The starting design is a 90-residue minibinder that lays its second and third helices against a mostly helical face of a putative pterin-4-alpha-carbinolamine dehydratase from Leptonema illini.

Target sequence: MKALTDSEIRAALTDLHGWRYEGGRLRAEFRFSDFAQAFGFMAHCAIHAEHLDHHPDWRNVYNRVEVELYTHDADSVTSRDLHLARLMSEAAALSLVHT

Starting design: HPLIDRLKGKKLNKKEIEEVKEALHNHSVMEMHLEIALALAKKFIKEKEADGNADQGQLQRFKQMKEDLIEILKIVRQWKKEFREMLAAA

Modelled complex:
């Protein structure tokens, strides 16, 4: 998997709000109303991750999910990281609009 | 569920009613995500079964994830039903 340049990554992030490019990694924090919402979000994202065969380095504390994405074989960020980041952001947005 | 264990059968005060309403909403959001996850798992299973070159290990993992999601959803739906009953009794 080919590593993206810093310029390519930063250009992609203009459309990917809440994600940061730090230390060769994509990073985000998602906050929910409680653990139930956070768990649902994680379960949703897990199906995407398994389908892509690309899994996040993430942690959950109650209502908070901290995510770090990178491609181990490239020791950097690739298009797979950006793809999963978009899916995670889309899933999180569903929590905001659900009634 | 801890909230159900604590409050079921009790005459709820205003704060407790708000706690149950918030829990019902948050579990509805969780249920929505689990339903999407289940739908995706079913979709990917169908796609993998139609593909003559599908990774059999991945297919089995999706099948296991599907079964686990079905069982989790049963539990979440039962909790939501109890929250609604508690609010109706308040």
């Amino acid at each position: 998997m080919k590593a993206l340049t810093d310029s390519e990554i930063r250009a992609a992030l203009t459309d990917l709000h809440g994600w940061r490019y730090e230390g060769g990694r994509l990073r985000a924090e998602f906050r929910f109303s409680d653990f139930a919402q956070a768990f649902g979000f994680m379960a949703h994202c897990a199906i995407h991750a398994e389908h892509l065969d690309h899994h996040p380095d993430w942690r959950n504390v109650y209502n908070r999910v901290e995510v770090e994405l990178y491609t181990h074989d490239a020791d950097s960020v690739t298009s797979r990281d950006l793809h999963l980041a978009r899916l995670m952001s889309e899933a999180a947005a569903l929590s905001l609009v659900h009634t | 569920h801890p909230l159900i264990d604590r409050l079921k059968g009790k005459k709820l005060n205003k704060k407790e009613i708000e706690e149950v309403k918030e829990a019902l909403h948050n579990h509805s959001v969780m249920e929505m995500h689990l339903e999407i996850a289940l739908a995706l798992a079913k979709k990917f299973i169908k796609e993998k079964e139609a593909d003559g070159n599908a990774d059999q290990g991945q297919l089995q993992r999706f099948k296991q994830m599907k079964e686990d999601l079905i069982e989790i959803l049963k539990i979440v739906r039962q909790w939501k039903k109890e929250f609604r009953e508690m609010l109706a009794a308040a």

On binder helix 2, His33 sits against target Gly40 and His44, flanked by nonpolar side chains, while helix 3 gathers around target Glu50. Every complex here is modeled, and every binding outcome is predicted rather than measured.

## Step 1: L40I+M65F

Binder Leu40 rests on target Ile47 and His48, and binder Met65 on Ile47 and Glu50. The pair comes out far behind the start in the prediction. Phe65 keeps both partners, but Ile40 loses His48, and binder Phe44 loses Ile47. The new shapes may disturb packing around Ile47, though either mutation could be responsible.

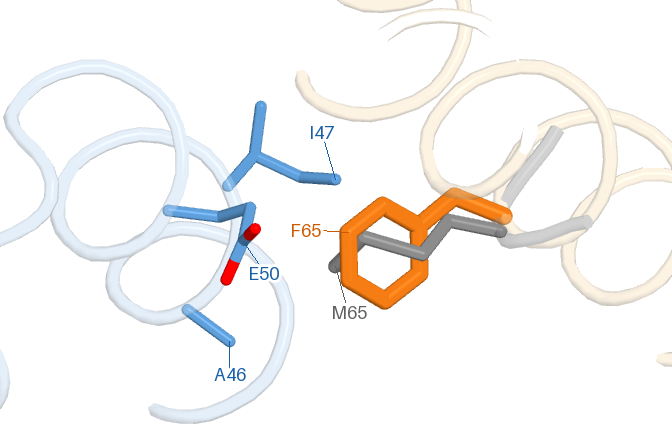
M65F beside target Ala46, Ile47 and Glu50, with the old side chain gray, the new one orange and target residues blue. Each close-up shows one of several predicted models, with close polar atoms joined by dashes; the description keeps to bonds found in a majority of the models.

## Step 2: M32G

Binder Met32 lies against target Leu94 and His98. Glycine comes out behind in the prediction. It makes no lasting target contact, suggesting that methionine's long side chain supplies useful packing.

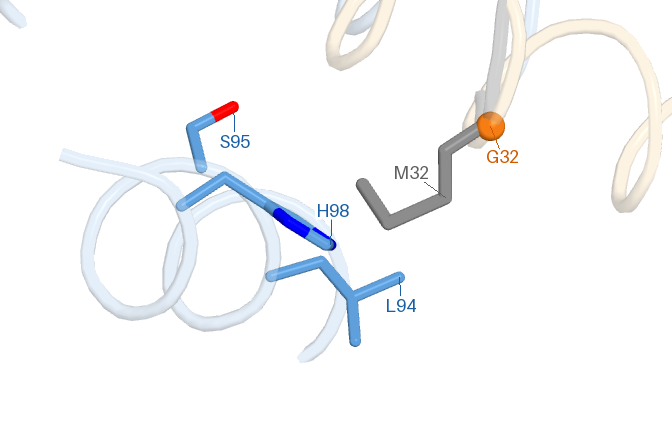
M32G near target Leu94, Ser95 and His98.

## Step 3: N26E+F44H

Binder Asn26 hydrogen-bonds to target Asp34 and Gln37; binder Phe44 touches Ile47 and His51. The prediction puts this variant far behind. Glu26 loses both bonds and brings its negative charge near Asp34, which probably repels it. His44 bonds to His51 but gives up Ile47, so both changes may contribute.

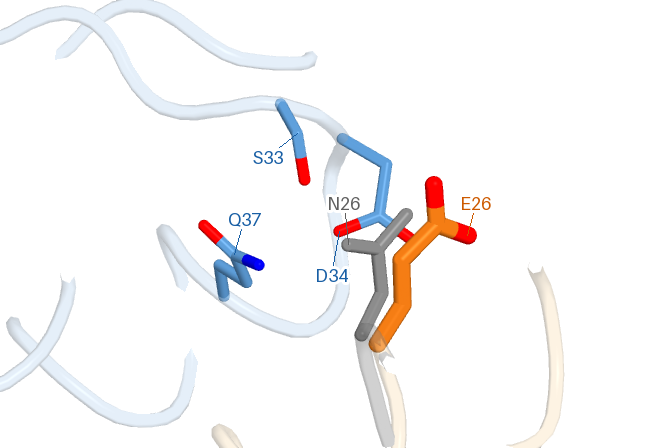
N26E near target Ser33, Asp34 and Gln37.

## Step 4: H33L+F62L

Binder His33 nestles among target Gly40, Phe41, His44 and Ala91, hydrogen-bonding to His44 and Ser95. Binder Phe62 touches target Glu50 and His51. The two leucines come out far behind, with no reliable placement of the binder. Leucine cannot form histidine's side-chain hydrogen bonds, which is one possible cause.

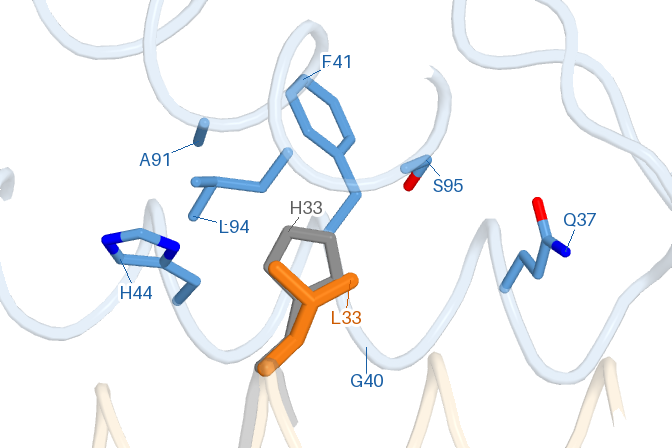
H33L among target Gly40, Phe41, His44, Ala91 and Ser95.

## Step 5: A37L

Binder Ala37 only grazes target Ala43, His44 and Ile47. Leucine falls far behind in the prediction. The binder's position becomes uncertain, perhaps because the helices approach too closely here to admit a larger side chain.

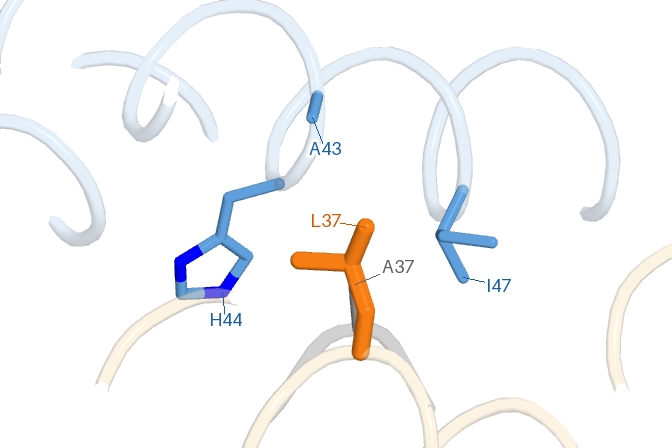
A37L facing target Ala43, His44 and Ile47.

## Step 6: M32Y+H33T

Binder Met32 covers target Leu94 and His98, while its neighbor His33 bonds to target His44 and Ser95. Replacing both leaves the design far behind. Tyr32 retains only His98, and Thr33 only Gly40. Lost packing and hydrogen bonds probably both matter.

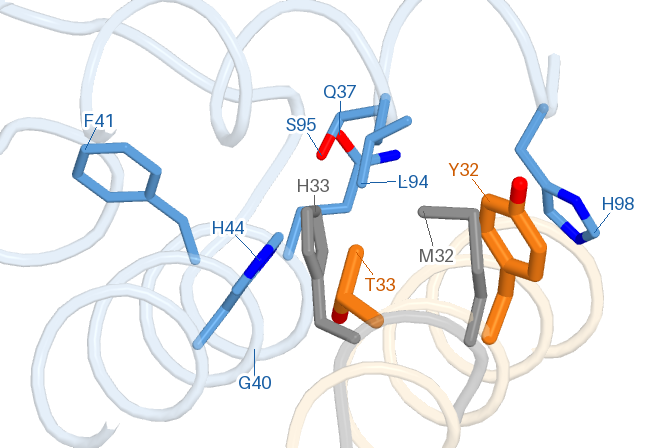
M32Y+H33T near target Gly40, His44, Leu94 and His98.

## Step 7: I36F

Binder Ile36 leans on target His44. In the prediction, phenylalanine comes out behind. Its ring keeps His44 and reaches target Leu94, but binder Leu40 loses target Ile47. The added bulk may shift packing farther along the helix.

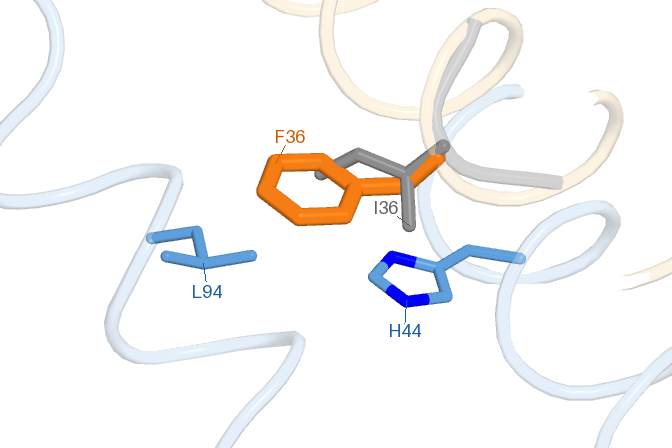
I36F beside target His44 and Leu94.

## Step 8: A37N+A41H

Both binder alanines skim target Ile47, with Ala37 also near Ala43 and His44. This pair comes out far behind, and its contacts cannot be read with confidence. Crowding at position 37 would fit the A37L result, but His41 could also contribute.

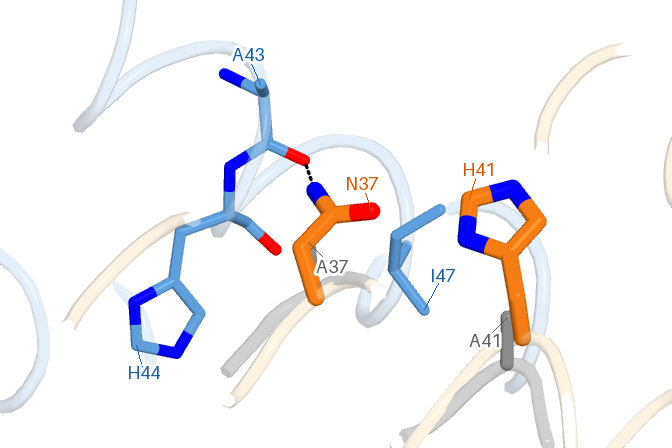
A37N+A41H facing target Ala43, His44 and Ile47.

## Step 9: H33N

Binder His33, which bridges target His44 and Ser95, now changes alone. Asparagine lands behind in the prediction. It still touches target Gly40 and bonds to His44, but loses Phe41, Ala91 and Ser95. The smaller amide seems to do only part of the ring's job.

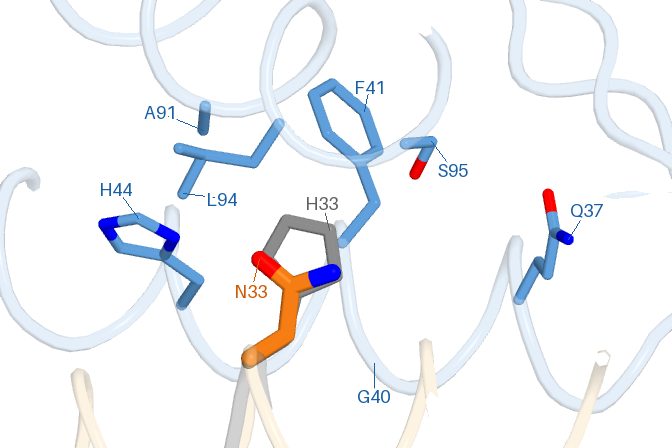
H33N among target Gly40, Phe41, His44, Ala91 and Ser95.

## Step 10: M32H

Binder Met32 spans target Leu94 and His98. The prediction places histidine behind. It merely brushes Leu94, so a flexible, nonpolar chain appears to suit this patch better than a polar ring.

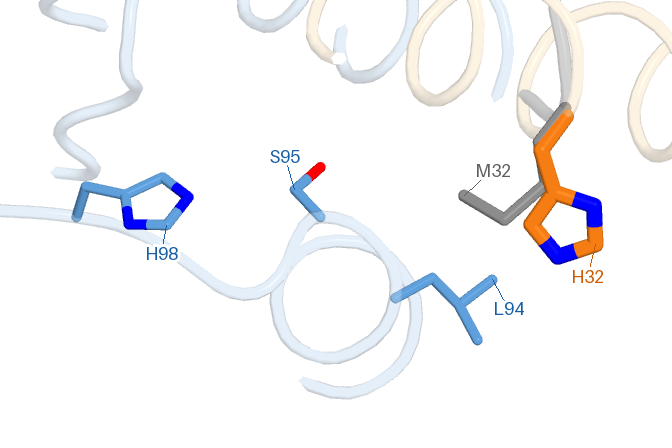
M32H near target Leu94, Ser95 and His98.

## Step 11: E71A+E82D

Binder Glu71 and Glu82, on helix 3, have no lasting contact with the target. The pair comes out ahead of the start in the prediction and becomes the best design so far. Neither new residue engages the target, so contacts do not explain the gain, and neither mutation can take sole credit.

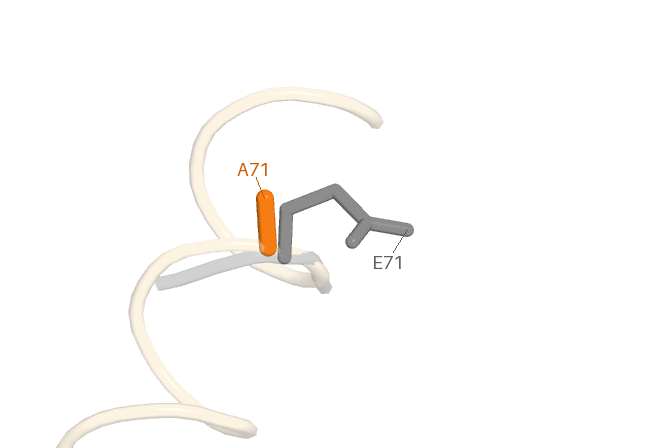
E71A, with no target residue close enough to show.

## Step 12: L12M

Binder Leu12 lies in a loop off the interface. Methionine comes out ahead of the best design so far and is carried forward with E71A+E82D. It too lacks a regular target partner, leaving the reason unclear.

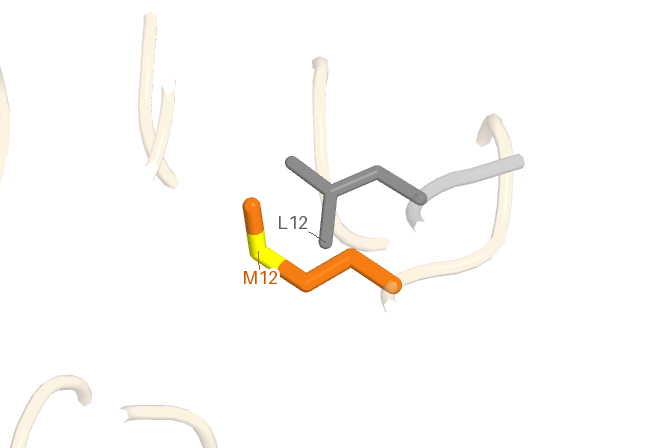
L12M, with no target residue nearby.

## Step 13: F62R

Binder Phe62 sits against target Glu50 and His51. With arginine, the design drops behind in the prediction. Arg62 bonds to the Glu50 backbone, but the ring's packing is gone, and binder Gln58 and Arg61 lose their hydrogen bond and salt bridge to Glu50. The new bond apparently displaces a more useful arrangement.

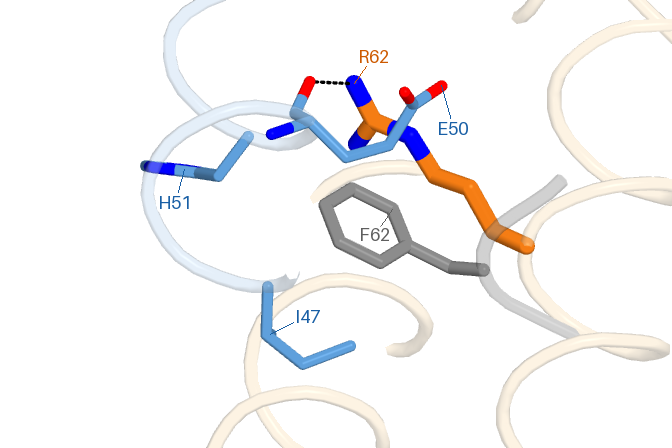
F62R beside target Ile47, Glu50 and His51.

## Step 14: K80M

Binder Lys80, on helix 3, makes no sustained target contact. The prediction puts methionine ahead, and it joins the best design so far. Met80 stays off the interface, but binder His25 now touches target His98, and binder Ser28 gains a hydrogen bond to it. An indirect adjustment of helix 2 may account for the gain.

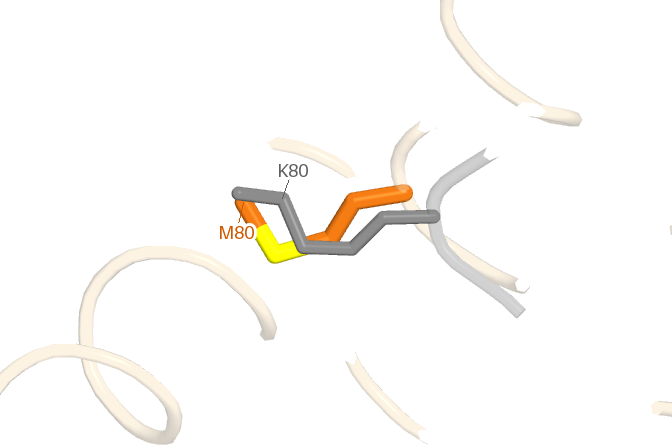
K80M, with no target residue in range.

## Step 15: H33F+R61K

Binder His33 bonds to target His44 and Ser95, while binder Arg61 lies against target Glu50 in a salt bridge. Together the mutations come out far behind. Phe33 touches more of the target, including Phe32, but forms neither hydrogen bond; Lys61 keeps the salt bridge without the packing. Either loss could outweigh the added contact.

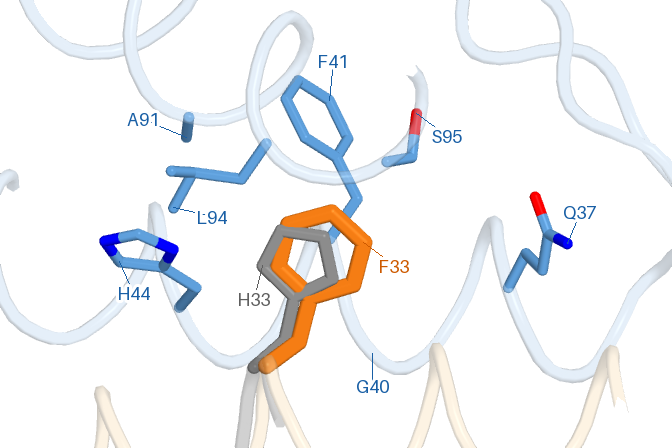
H33F among target Gly40, Phe41, His44, Ala91 and Ser95.

## Step 16: H25Y

Binder His25 rests on target His98. Tyrosine comes out about level in the prediction and is not kept. It holds that contact and bonds to the His98 backbone, while binder Ser28 loses its backbone bond to His98, plausibly an even trade.

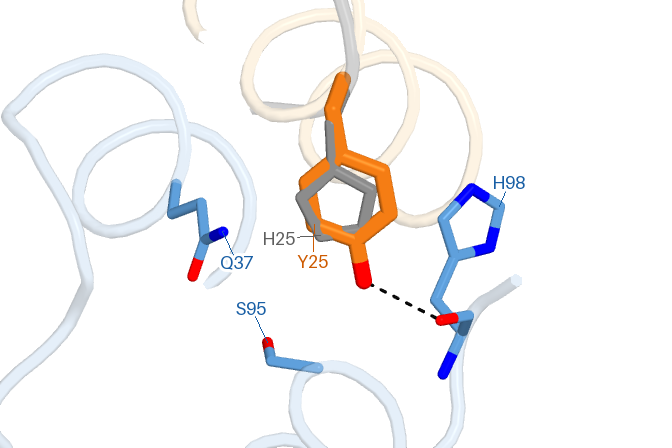
H25Y near target Gln37, Ser95 and His98.

## Step 17: V29Y+H33N

Binder Val29 touches target Gln37, Ser95 and His98, a turn from where binder His33 bonds to His44 and Ser95. This combination ends up far behind. Asn33 again loses Ser95, and Tyr29 trades His98 for target Leu94 and Leu96. Binder His25 and Ser28 also lose contacts with His98, so tyrosine's bulk may compound the cost of asparagine.

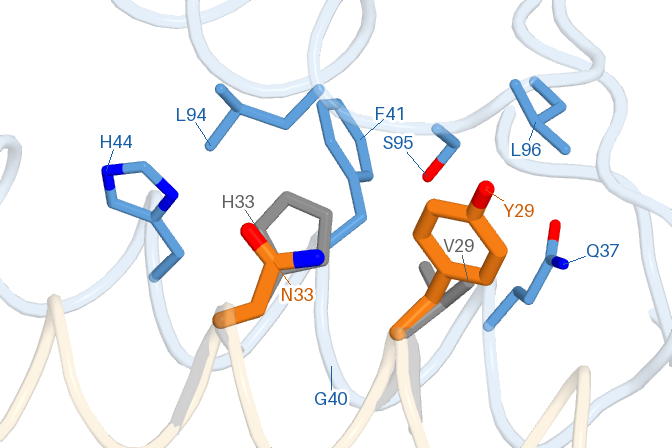
V29Y+H33N near target Gln37, His44, Leu94, Ser95 and Leu96.

## Step 18: R61M

Binder Arg61 pairs its positive charge with target Glu50. Methionine comes out far behind in the prediction. It still touches Glu50 but cannot form the salt bridge, which points to charge pairing as the important feature here.

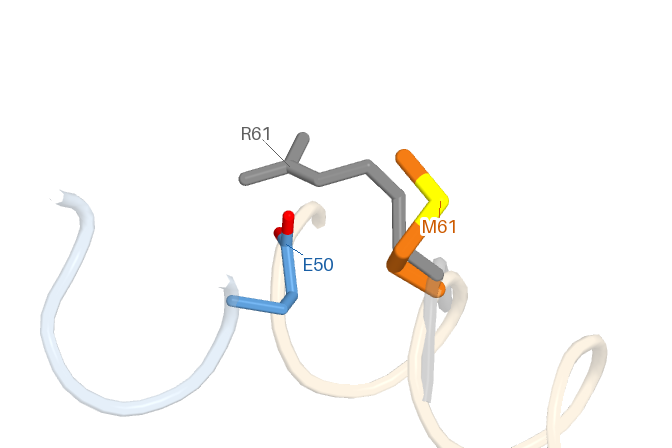
R61M beside target Glu50.

## The resulting design

The best design overall carries L12M+E71A+K80M+E82D and comes out far ahead of the start in the prediction, with a confidently modeled interface.

Final sequence: HPLIDRLKGKKMNKKEIEEVKEALHNHSVMEMHLEIALALAKKFIKEKEADGNADQGQLQRFKQMKEDLIAILKIVRQWMKDFREMLAAA

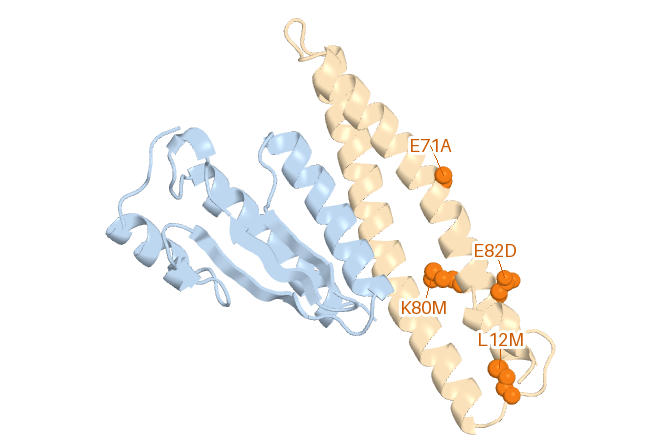
The final complex, with the target pale blue, the binder pale orange and side chains that differ from the start as orange spheres.

The predictions favor keeping the original interface residues; every retained mutation lies outside that surface, for reasons the contacts largely leave open. At the center, they favor histidine at binder position 33, whose ring both packs and hydrogen-bonds, linking target His44 and Ser95. Around target Glu50, they favor the positive charge of binder Arg61 and the aromatic ring of Phe62. Flexible, nonpolar binder Met32 suits target Leu94 and His98, with a medium-sized Ile36 and a small Ala37 farther along the binder helix.

Binder Asn26 appears to suit the polar patch at target Asp34 and Gln37, and binder Val29, Leu40, Phe44 and Met65 supply packing, though these positions change only in paired mutations. The predictions argue against extra bulk at binder positions 36 and 37, losing the hydrogen bonds at 33, disturbing the salt bridge to target Glu50 and, more tentatively, placing a negative charge beside target Asp34.